Target, the Co-chaperone HscB C-terminal oligomerisation domain-containing protein from Rhizoctonia solani, numbered along the chain shown: MPGPPNQSVQKDKAAAANYSSFVNKGYETLKSPLRRAEYLLSLRGTEMGETDSLEDQHFIMEIMDTRESVEEAESRSDLEGLLADNNAQVQGEIDAISNAFDSGDLQTAKEASVRLKYRLGVTDSINARLHDM

Starting binder, a nanobody, also numbered sequentially: EVQLVESGGGLVQPGGSLRLSCTASGMIGRILAMGWYRQAPGNQRELAATIFSNGGTKYADSVKGRFTISRDKNTVYLQMNSLKPEDTAVYYCHLFIEPGPYHPEKYWGQGTQVTVSS

Structure prediction before any mutation:
Amino acid sequence: MPGPPNQSVQKDKAAAANYSSFVNKGYETLKSPLRRAEYLLSLRGTEMGETDSLEDQHFIMEIMDTRESVEEAESRSDLEGLLADNNAQVQGEIDAISNAFDSGDLQTAKEASVRLKYRLGVTDSINARLHDM
Amino acid sequence: EVQLVESGGGLVQPGGSLRLSCTASGMIGRILAMGWYRQAPGNQRELAATIFSNGGTKYADSVKGRFTISRDKNTVYLQMNSLKPEDTAVYYCHLFIEPGPYHPEKYWGQGTQVTVSS
Repeated sequence: MPGPPNQSVQKDKAAAANYSSFVNKGYETLKSPLRRAEYLLSLRGTEMGETDSLEDQHFIMEIMDTRESVEEAESRSDLEGLLADNNAQVQGEIDAISNAFDSGDLQTAKEASVRLKYRLGVTDSINARLHDM
Repeated sequence: EVQLVESGGGLVQPGGSLRLSCTASGMIGRILAMGWYRQAPGNQRELAATIFSNGGTKYADSVKGRFTISRDKNTVYLQMNSLKPEDTAVYYCHLFIEPGPYHPEKYWGQGTQVTVSS
């Protein structure tokens, strides 16, 4: 993450505020594993999402089934169970991305990042339902 | 804003045919799957047929051999032959698109009634 660029009394206050805001933006990026993966792929000249598609029919069907279960859930307990299951899958993809970057395997990192994107969409839908309950 | 426009439902006698269509407009992502779910009164919504971006298809066991799903760009068609009273349901067009910022990934049509009755 880039640091603050310049120094003076007024620039020092602006730089400190900009650095704090920048650190917060950097923290939000690192707190969002998908945004971190997208950033790291872009640094290596790899862009996710525009030319890449999820081609695994079985994974697509699993996501569609899970989202249907989220829409049909009638209790907080059911939603919490779906969330726990989905969180395990999210963590698995995060680990796979990290391992792929460690080994320099950008294709594997990209594929896991695409799957993570879909799993995070499931997380969002579950949390939205929980909030409305 | 993605919009799904469905057509083709109606009342038909057993053994008859109907063809449903659904056109997606306003898309901001790549289509991963399009298809039809159906829901009879008092039942849960179930998949009837879907077609995936790679051309693969999936059908409910109850409709295999009688229903055929196809896609031309942003329009999906469901040819329903040899219709039975058990096929009576509201049929919902379903669209699943590539995730992106600022839009949902899953969309439903308004539903079209198919009634198979003598």

Every structure and every binding outcome here is computed, not measured, and any of them could be mistaken.

Is the interaction with the target likely to be reinforced by S53A, a change in the binder's second binding loop (CDR2)?

Prediction: No, it is likely left as is, and the incumbent remains the starting design. The binder's Ser53 only grazes the target's Leu54 and Glu55, and Ala53 makes no steady contact at all. Since the serine contributes little to begin with, trimming it probably costs little. Elsewhere, the binder's Ala33 loses its contact with the target's Met64.

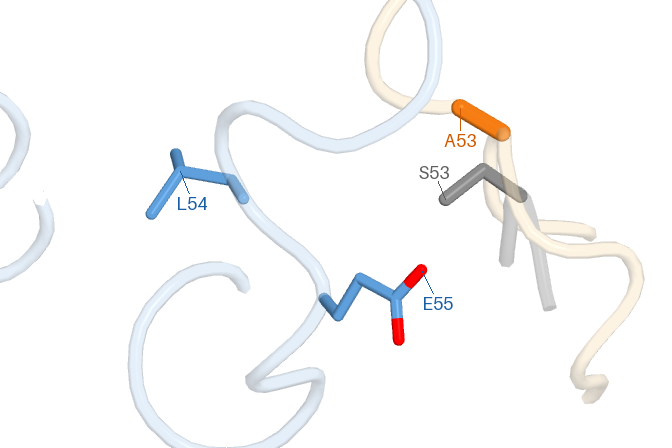
S53A in close-up, with the old side chain in gray, the new one in orange, and the target's Leu54 and Glu55 in blue. Each close-up shows one of several predicted models, with close polar atoms joined by dashes; some don't hold up in repeat predictions, and the text doesn't count them.

Is this binder a worse binder after K58Y in CDR2 and P104S in the third binding loop (CDR3) than the incumbent is?

Prediction: No, it is expected to bind better, and both changes are carried forward. Lys58 of the binder rests against the target's Met61, and Tyr58 keeps that contact. An aromatic ring may suit this oily methionine better than a charged lysine does. Pro104 touches nothing steadily, while Ser104 lightly meets the target's Arg67. Two contacts disappear: the binder's Ala33 with Met64, and its Phe96 with Tyr118. The changes come together, so their shares are unknown.

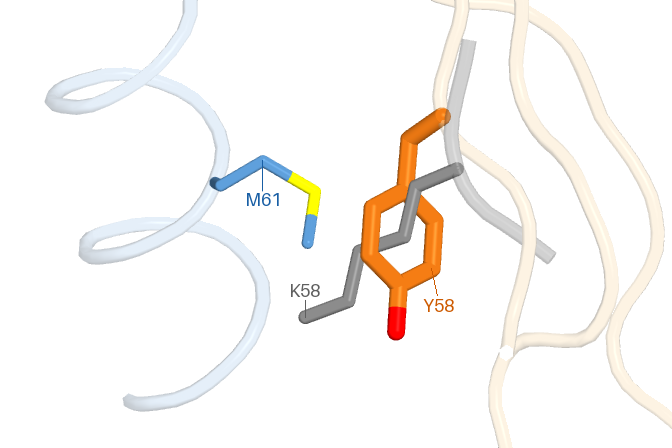
K58Y in close-up, with the target's Met61.

Describe how the F52M variant, changed in CDR2, binds the target compared with the incumbent.

Prediction: It is expected to bind more weakly, so Phe52 stays. Both the binder's Phe52 and its replacement Met52 lie against the target's Gln57, Ile60 and Met61. New contacts even appear in CDR3, where Glu98 meets the target's Lys117 and Lys106 meets its Arg67. The contact list therefore doesn't explain the loss. One possible reason is that a flexible methionine fills this oily patch less well than an aromatic ring.

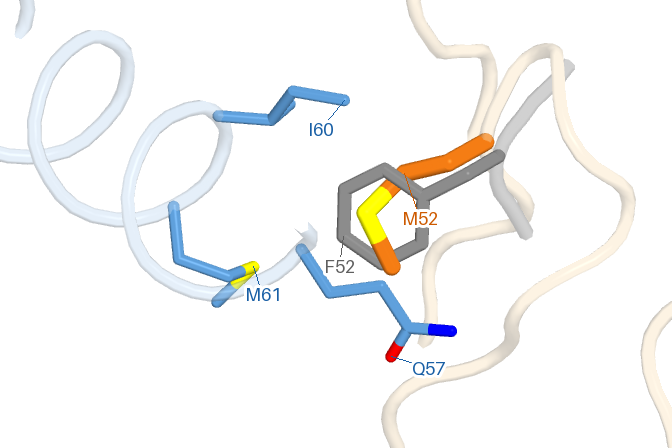
F52M in close-up, with the target's Gln57, Ile60 and Met61.

Assess whether the variant with E98D and P99R, neighbouring changes in CDR3, is likely to gain or lose affinity for the target.

Prediction: It is likely to gain affinity, and both changes join the incumbent. Glu98 of the binder hardly meets the target's Tyr118, whereas Asp98 hydrogen-bonds to it and rests against it. The shorter acid probably fits better beside this tyrosine. Pro99 gives up its contacts with the target's Lys117 and Tyr118, and Arg99 finds no steady ones. Nearby, the binder's Tyr102 now meets Lys117 and its Ser104 hydrogen-bonds to the target's Arg67, though Glu105 loses its salt bridge to that arginine. The gain belongs to the pair; neither change is tested alone.

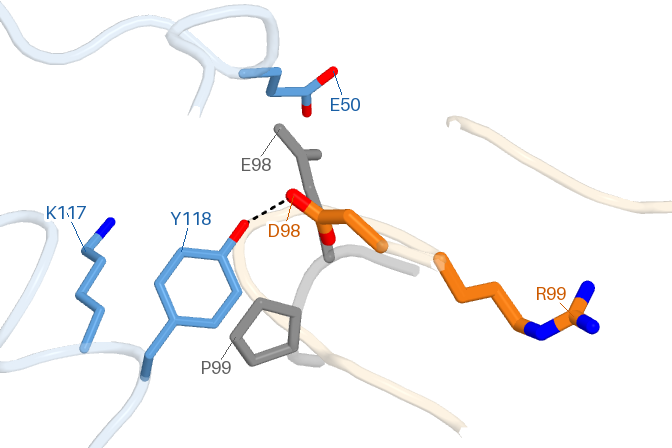
E98D and P99R in close-up, with the target's Glu50, Lys117 and Tyr118.

Could I trouble you to assess whether A33I, in the first binding loop (CDR1), turns this binder into a better or a worse binder?

Prediction: A much worse binder, so Ala33 stays. The binder's Ala33 sits lightly beside the target's Ile60 and Met64. With Ile33 the prediction settles on no trustworthy placement, so there are no new contacts to read. The likeliest reason is size: the bulkier isoleucine may not fit where alanine does.

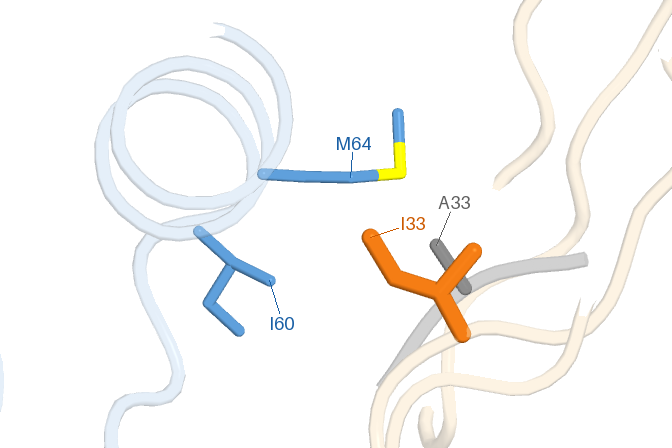
A33I in close-up, with the target's Ile60 and Met64.

Is the interaction with the target likely to be reinforced by T50D and Y58F, both in CDR2?

Prediction: No, it is likely undermined, and the incumbent is unchanged. Thr50 of the binder only brushes the target's Met64, and so does Asp50. Phe58 still rests on Met61, as Tyr58 does. The binder's Thr57 gains a hydrogen bond from its backbone to the target's Gln57, while Leu47 loses its contact with Met61. A charged aspartate beside an oily methionine is a plausible drawback, but the two changes can't be separated.

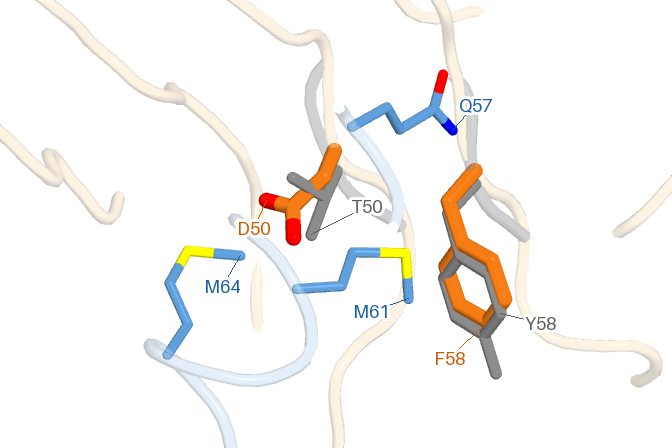
T50D and Y58F in close-up, with the target's Gln57, Met61 and Met64.

Is this binder a worse binder after H94S and D98I, both in CDR3, than the incumbent is?

Prediction: Yes, it is expected to bind far worse, and neither change is kept. The binder's His94 loses its contact with the target's Met64 when it becomes serine. Ile98 still lies against Tyr118 but can't make the hydrogen bond that Asp98 makes. Farther off, the binder's Leu47 loses Met61 and its Lys106 loses a salt bridge to Glu71. This pair alone can't show which change matters more.

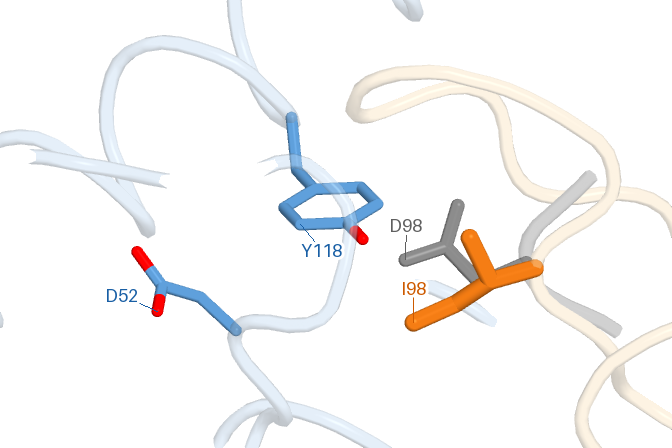
D98I in close-up, with the target's Asp52 and Tyr118.

Describe how the D98I variant, with His94 left in place, binds the target compared with the incumbent.

Prediction: It is expected to bind much more weakly, so Asp98 stays. This candidate isolates the CDR3 change: D98I is damaging by itself, whatever H94S may add. Ile98 again rests on the target's Tyr118 without the hydrogen bond, and the binder's Ser104 also loses its hydrogen bond to Arg67. Losing a polar partner for Tyr118 is the probable reason, since greasy contact alone doesn't make up for it.

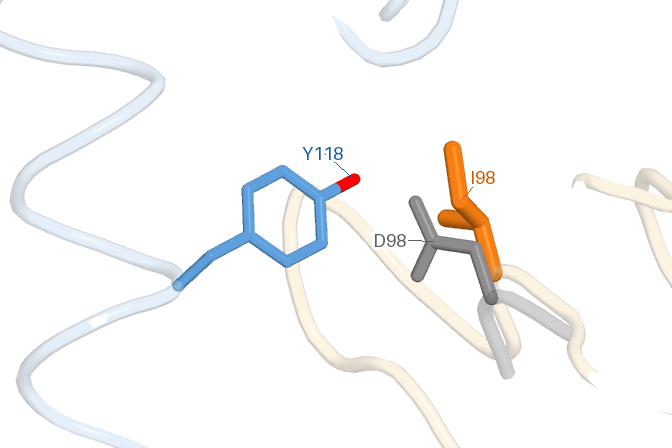
D98I as a single change in close-up, with the target's Tyr118.

Assess whether the variant with F96M and D98Y, both in CDR3, is likely to gain or lose affinity for the target.

Prediction: It is likely to lose affinity, and the incumbent stands. The binder is placed differently on the target. Phe96 of the incumbent lies against Ile60, Ile63 and Met64, while Met96 meets Asp85 instead. Asp98 gives up its hydrogen bond to Tyr118, and Tyr98 just grazes Ala96 of the target. Losing the aromatic ring, the acid or both could be responsible.

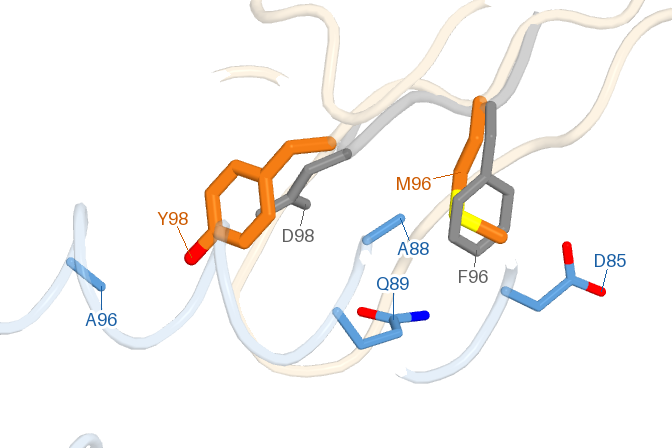
F96M and D98Y in close-up, with the old binder laid onto the new pose and the target's Asp85, Ala88, Gln89 and Ala96 shown.

Could I trouble you to assess whether F52L in CDR2 and Y102I in CDR3 turn this binder into a better or a worse binder?

Prediction: A worse binder, so both original residues stay. Leu52 keeps Gln57 but loses the target's Ile60 and Met61. Tyr102 of the binder touches Met48, Asp52, Val114, Lys117 and Tyr118, and its side chain hydrogen-bonds to the backbone of Gly49; Ile102 swaps all of this for Leu120. New salt bridges, from the binder's Arg45 to Glu71 and from its Asp98 to Lys117, don't rescue the result. Isoleucine can't form tyrosine's hydrogen bond, which may contribute, but the two changes are not separated.

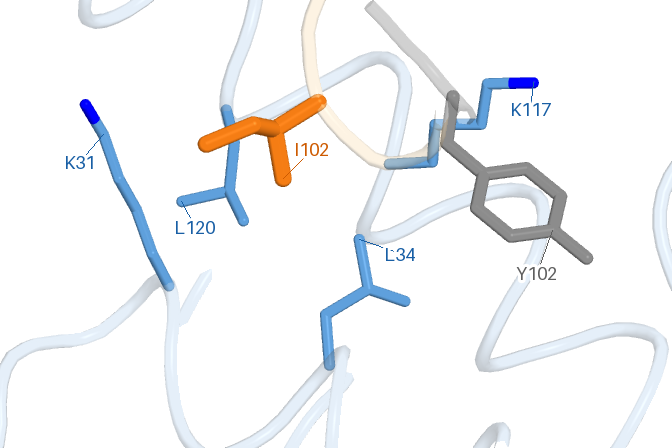
Y102I in close-up, with the old binder laid onto the new pose and the target's Lys31, Leu34, Lys117 and Leu120 shown.

Is the interaction with the target likely to be reinforced by F96V and Y102K, both in CDR3?

Prediction: No, it is likely to be badly undermined, and the incumbent is retained. Two well-connected binder residues change at once: Phe96, set against Ile60, Ile63 and Met64, and Tyr102, with its broad set of contacts around Lys117 and Tyr118. No dependable placement emerges, so the new contacts are unknown. Lysine would bring a positive charge towards the target's own Lys117, a possible penalty, but the smaller Val96 may matter as much.

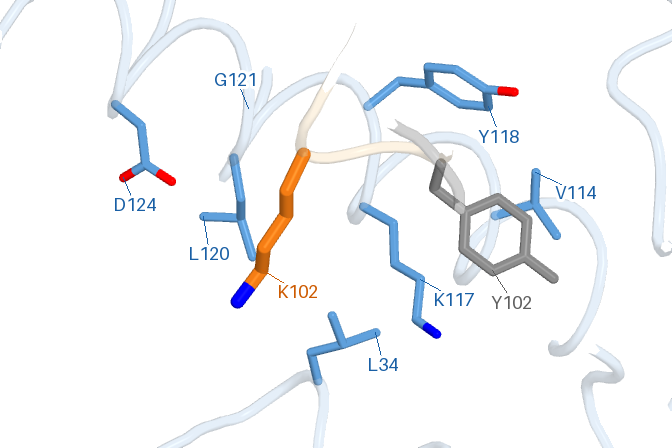
Y102K in close-up, with the variant laid onto the earlier design's pose and the target's Leu34, Val114, Lys117, Tyr118, Leu120, Gly121 and Asp124 shown.

Is this binder a worse binder after R30K in CDR1 and G56E in CDR2 than the incumbent is?

Prediction: No, it is expected to bind about the same, and the incumbent keeps Arg30 and Gly56. Arg30 of the binder rests on the target's Ser53. Lys30 does too, adding a hydrogen bond to Ser53 and a salt bridge with Glu55. Glu56 also meets Gln57 more firmly than glycine does. Why these extra contacts bring no predicted gain isn't clear. Lysine does preserve arginine's positive charge, which may be why the swap is tolerated.

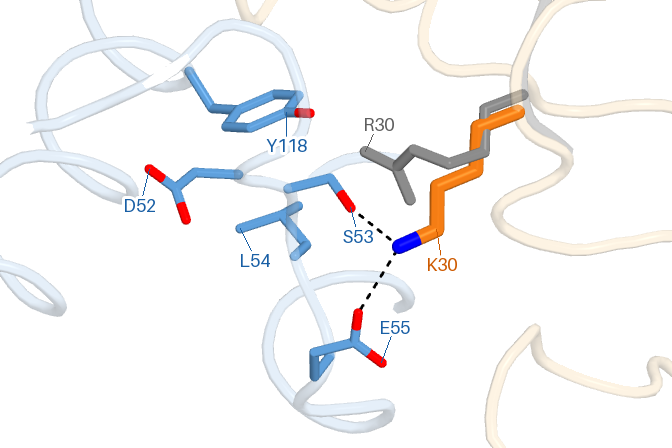
R30K in close-up, with the target's Asp52, Ser53, Leu54, Glu55 and Tyr118.

Describe how the variant with L32R in CDR1 and D98E in CDR3 binds the target compared with the incumbent.

Prediction: It is expected to bind far more weakly, and neither change is kept. Leu32 of the binder lies against the target's Ile60, and Asp98 holds Tyr118. With both replaced, no reliable placement is found. A charged arginine is a poor match for oily Ile60, which may be part of the trouble, but the longer acid at position 98 could also contribute.

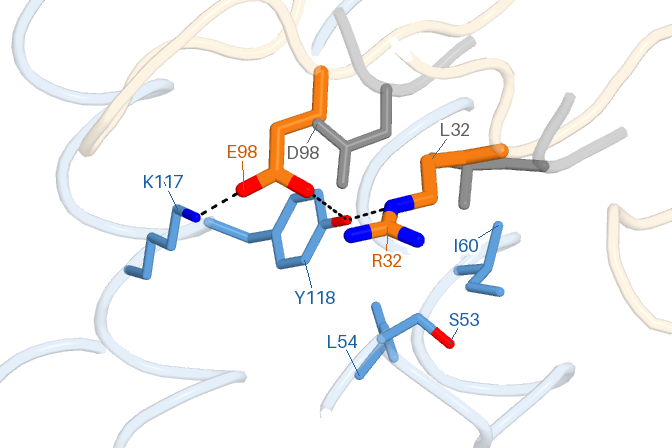
L32R and D98E in close-up, with the target's Ser53, Leu54, Ile60, Lys117 and Tyr118.

Assess whether the A33V variant, changed in CDR1, is likely to gain or lose affinity for the target.

Prediction: It is likely to lose a great deal of affinity, so Ala33 stays again. Val33 actually gains a firmer contact with the target's Met64. Around it, though, the binder's Arg30 loses Ser53, Leu32 loses Ile60 and Leu47 loses Met61. The extra bulk probably disturbs its neighbours, in line with the result for A33I.

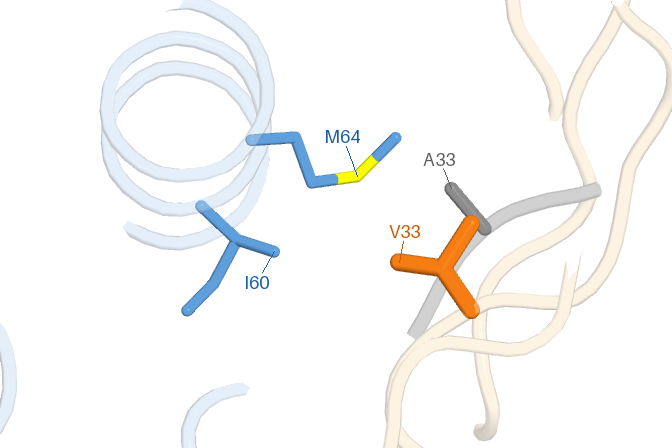
A33V in close-up, with the target's Ile60 and Met64.

Could I trouble you to assess whether L32G in CDR1 and Y102H in CDR3 turn this binder into a better or a worse binder?

Prediction: A much worse binder, and the incumbent is unchanged. Glycine has no side chain to offer the target's Ile60, and histidine is smaller than the tyrosine that spans Met48 to Tyr118. Either loss might matter, but no trustworthy placement is found, so the contacts can't settle it.

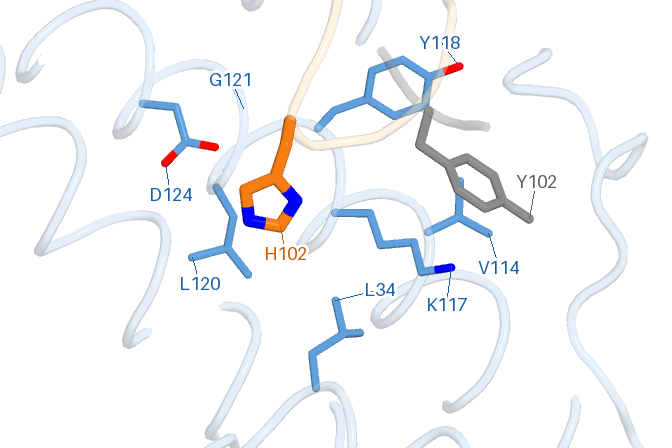
Y102H in close-up, with the variant laid onto the earlier design's pose and the target's Leu34, Val114, Lys117, Tyr118, Leu120, Gly121 and Asp124 shown.

Is the interaction with the target likely to be reinforced by K106N, near the end of CDR3?

Prediction: Yes, it is likely reinforced, and the change is carried forward. Lys106 of the binder has salt bridges with the target's Glu68 and Glu71 and touches Arg67. Asn106 gives these up for a side-chain hydrogen bond to the backbone of Met64. Elsewhere the binder's Arg30 hydrogen-bonds to Tyr118, Asn54 hydrogen-bonds to Glu55 and Tyr37 meets Met64, while Leu32 loses Ile60 and Leu47 loses Met61. Charge alone would argue for lysine; the new polar contacts may outweigh it, but the contacts don't prove this.

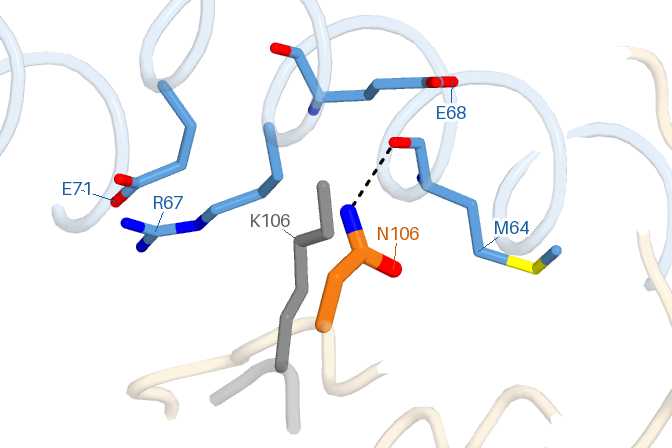
K106N in close-up, with the target's Met64, Arg67, Glu68 and Glu71.

This last candidate is the overall best, predicted to bind far better than the starting design. It carries K58Y, E98D, P99R, P104S and K106N: EVQLVESGGGLVQPGGSLRLSCTASGMIGRILAMGWYRQAPGNQRELAATIFSNGGTYYADSVKGRFTISRDKNTVYLQMNSLKPEDTAVYYCHLFIDRGPYHSENYWGQGTQVTVSS

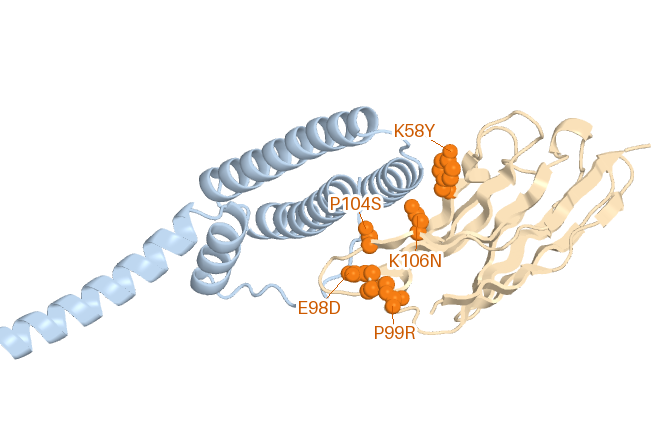
The whole final complex, with the target in pale blue, the binder in pale orange, and the side chains that differ from the start as orange spheres.

What does this target want from a binder? The predictions favor aromatic side chains against its oily helix surface: Phe52 on Gln57, Ile60 and Met61, and Phe96 on Ile60, Ile63 and Met64. Methionine at 52 is worse by itself; the other losses at these two positions come in pairs. Beside them, position 33 should stay small, since both valine and isoleucine are predicted to be very damaging.

Around Tyr118, the predictions favor a short acid at 98 that can hydrogen-bond. Isoleucine there fails by itself, while glutamate and tyrosine are tested only alongside other changes. Tyrosine looks best at 102, where isoleucine, lysine and histidine all accompany losses, though never alone. Asparagine at 106 is favored over lysine, a reminder that a salt bridge is not always worth keeping.

Some advice is less certain. Tyr58, Arg99 and Ser104 arrive in winning pairs, so their separate worth is unknown. Leu32 is best left alone, as arginine and glycine both appear in very poor pairs. Positions 30 and 53 seem more forgiving. Above all, avoid adding bulk at 33 or removing the acid at 98.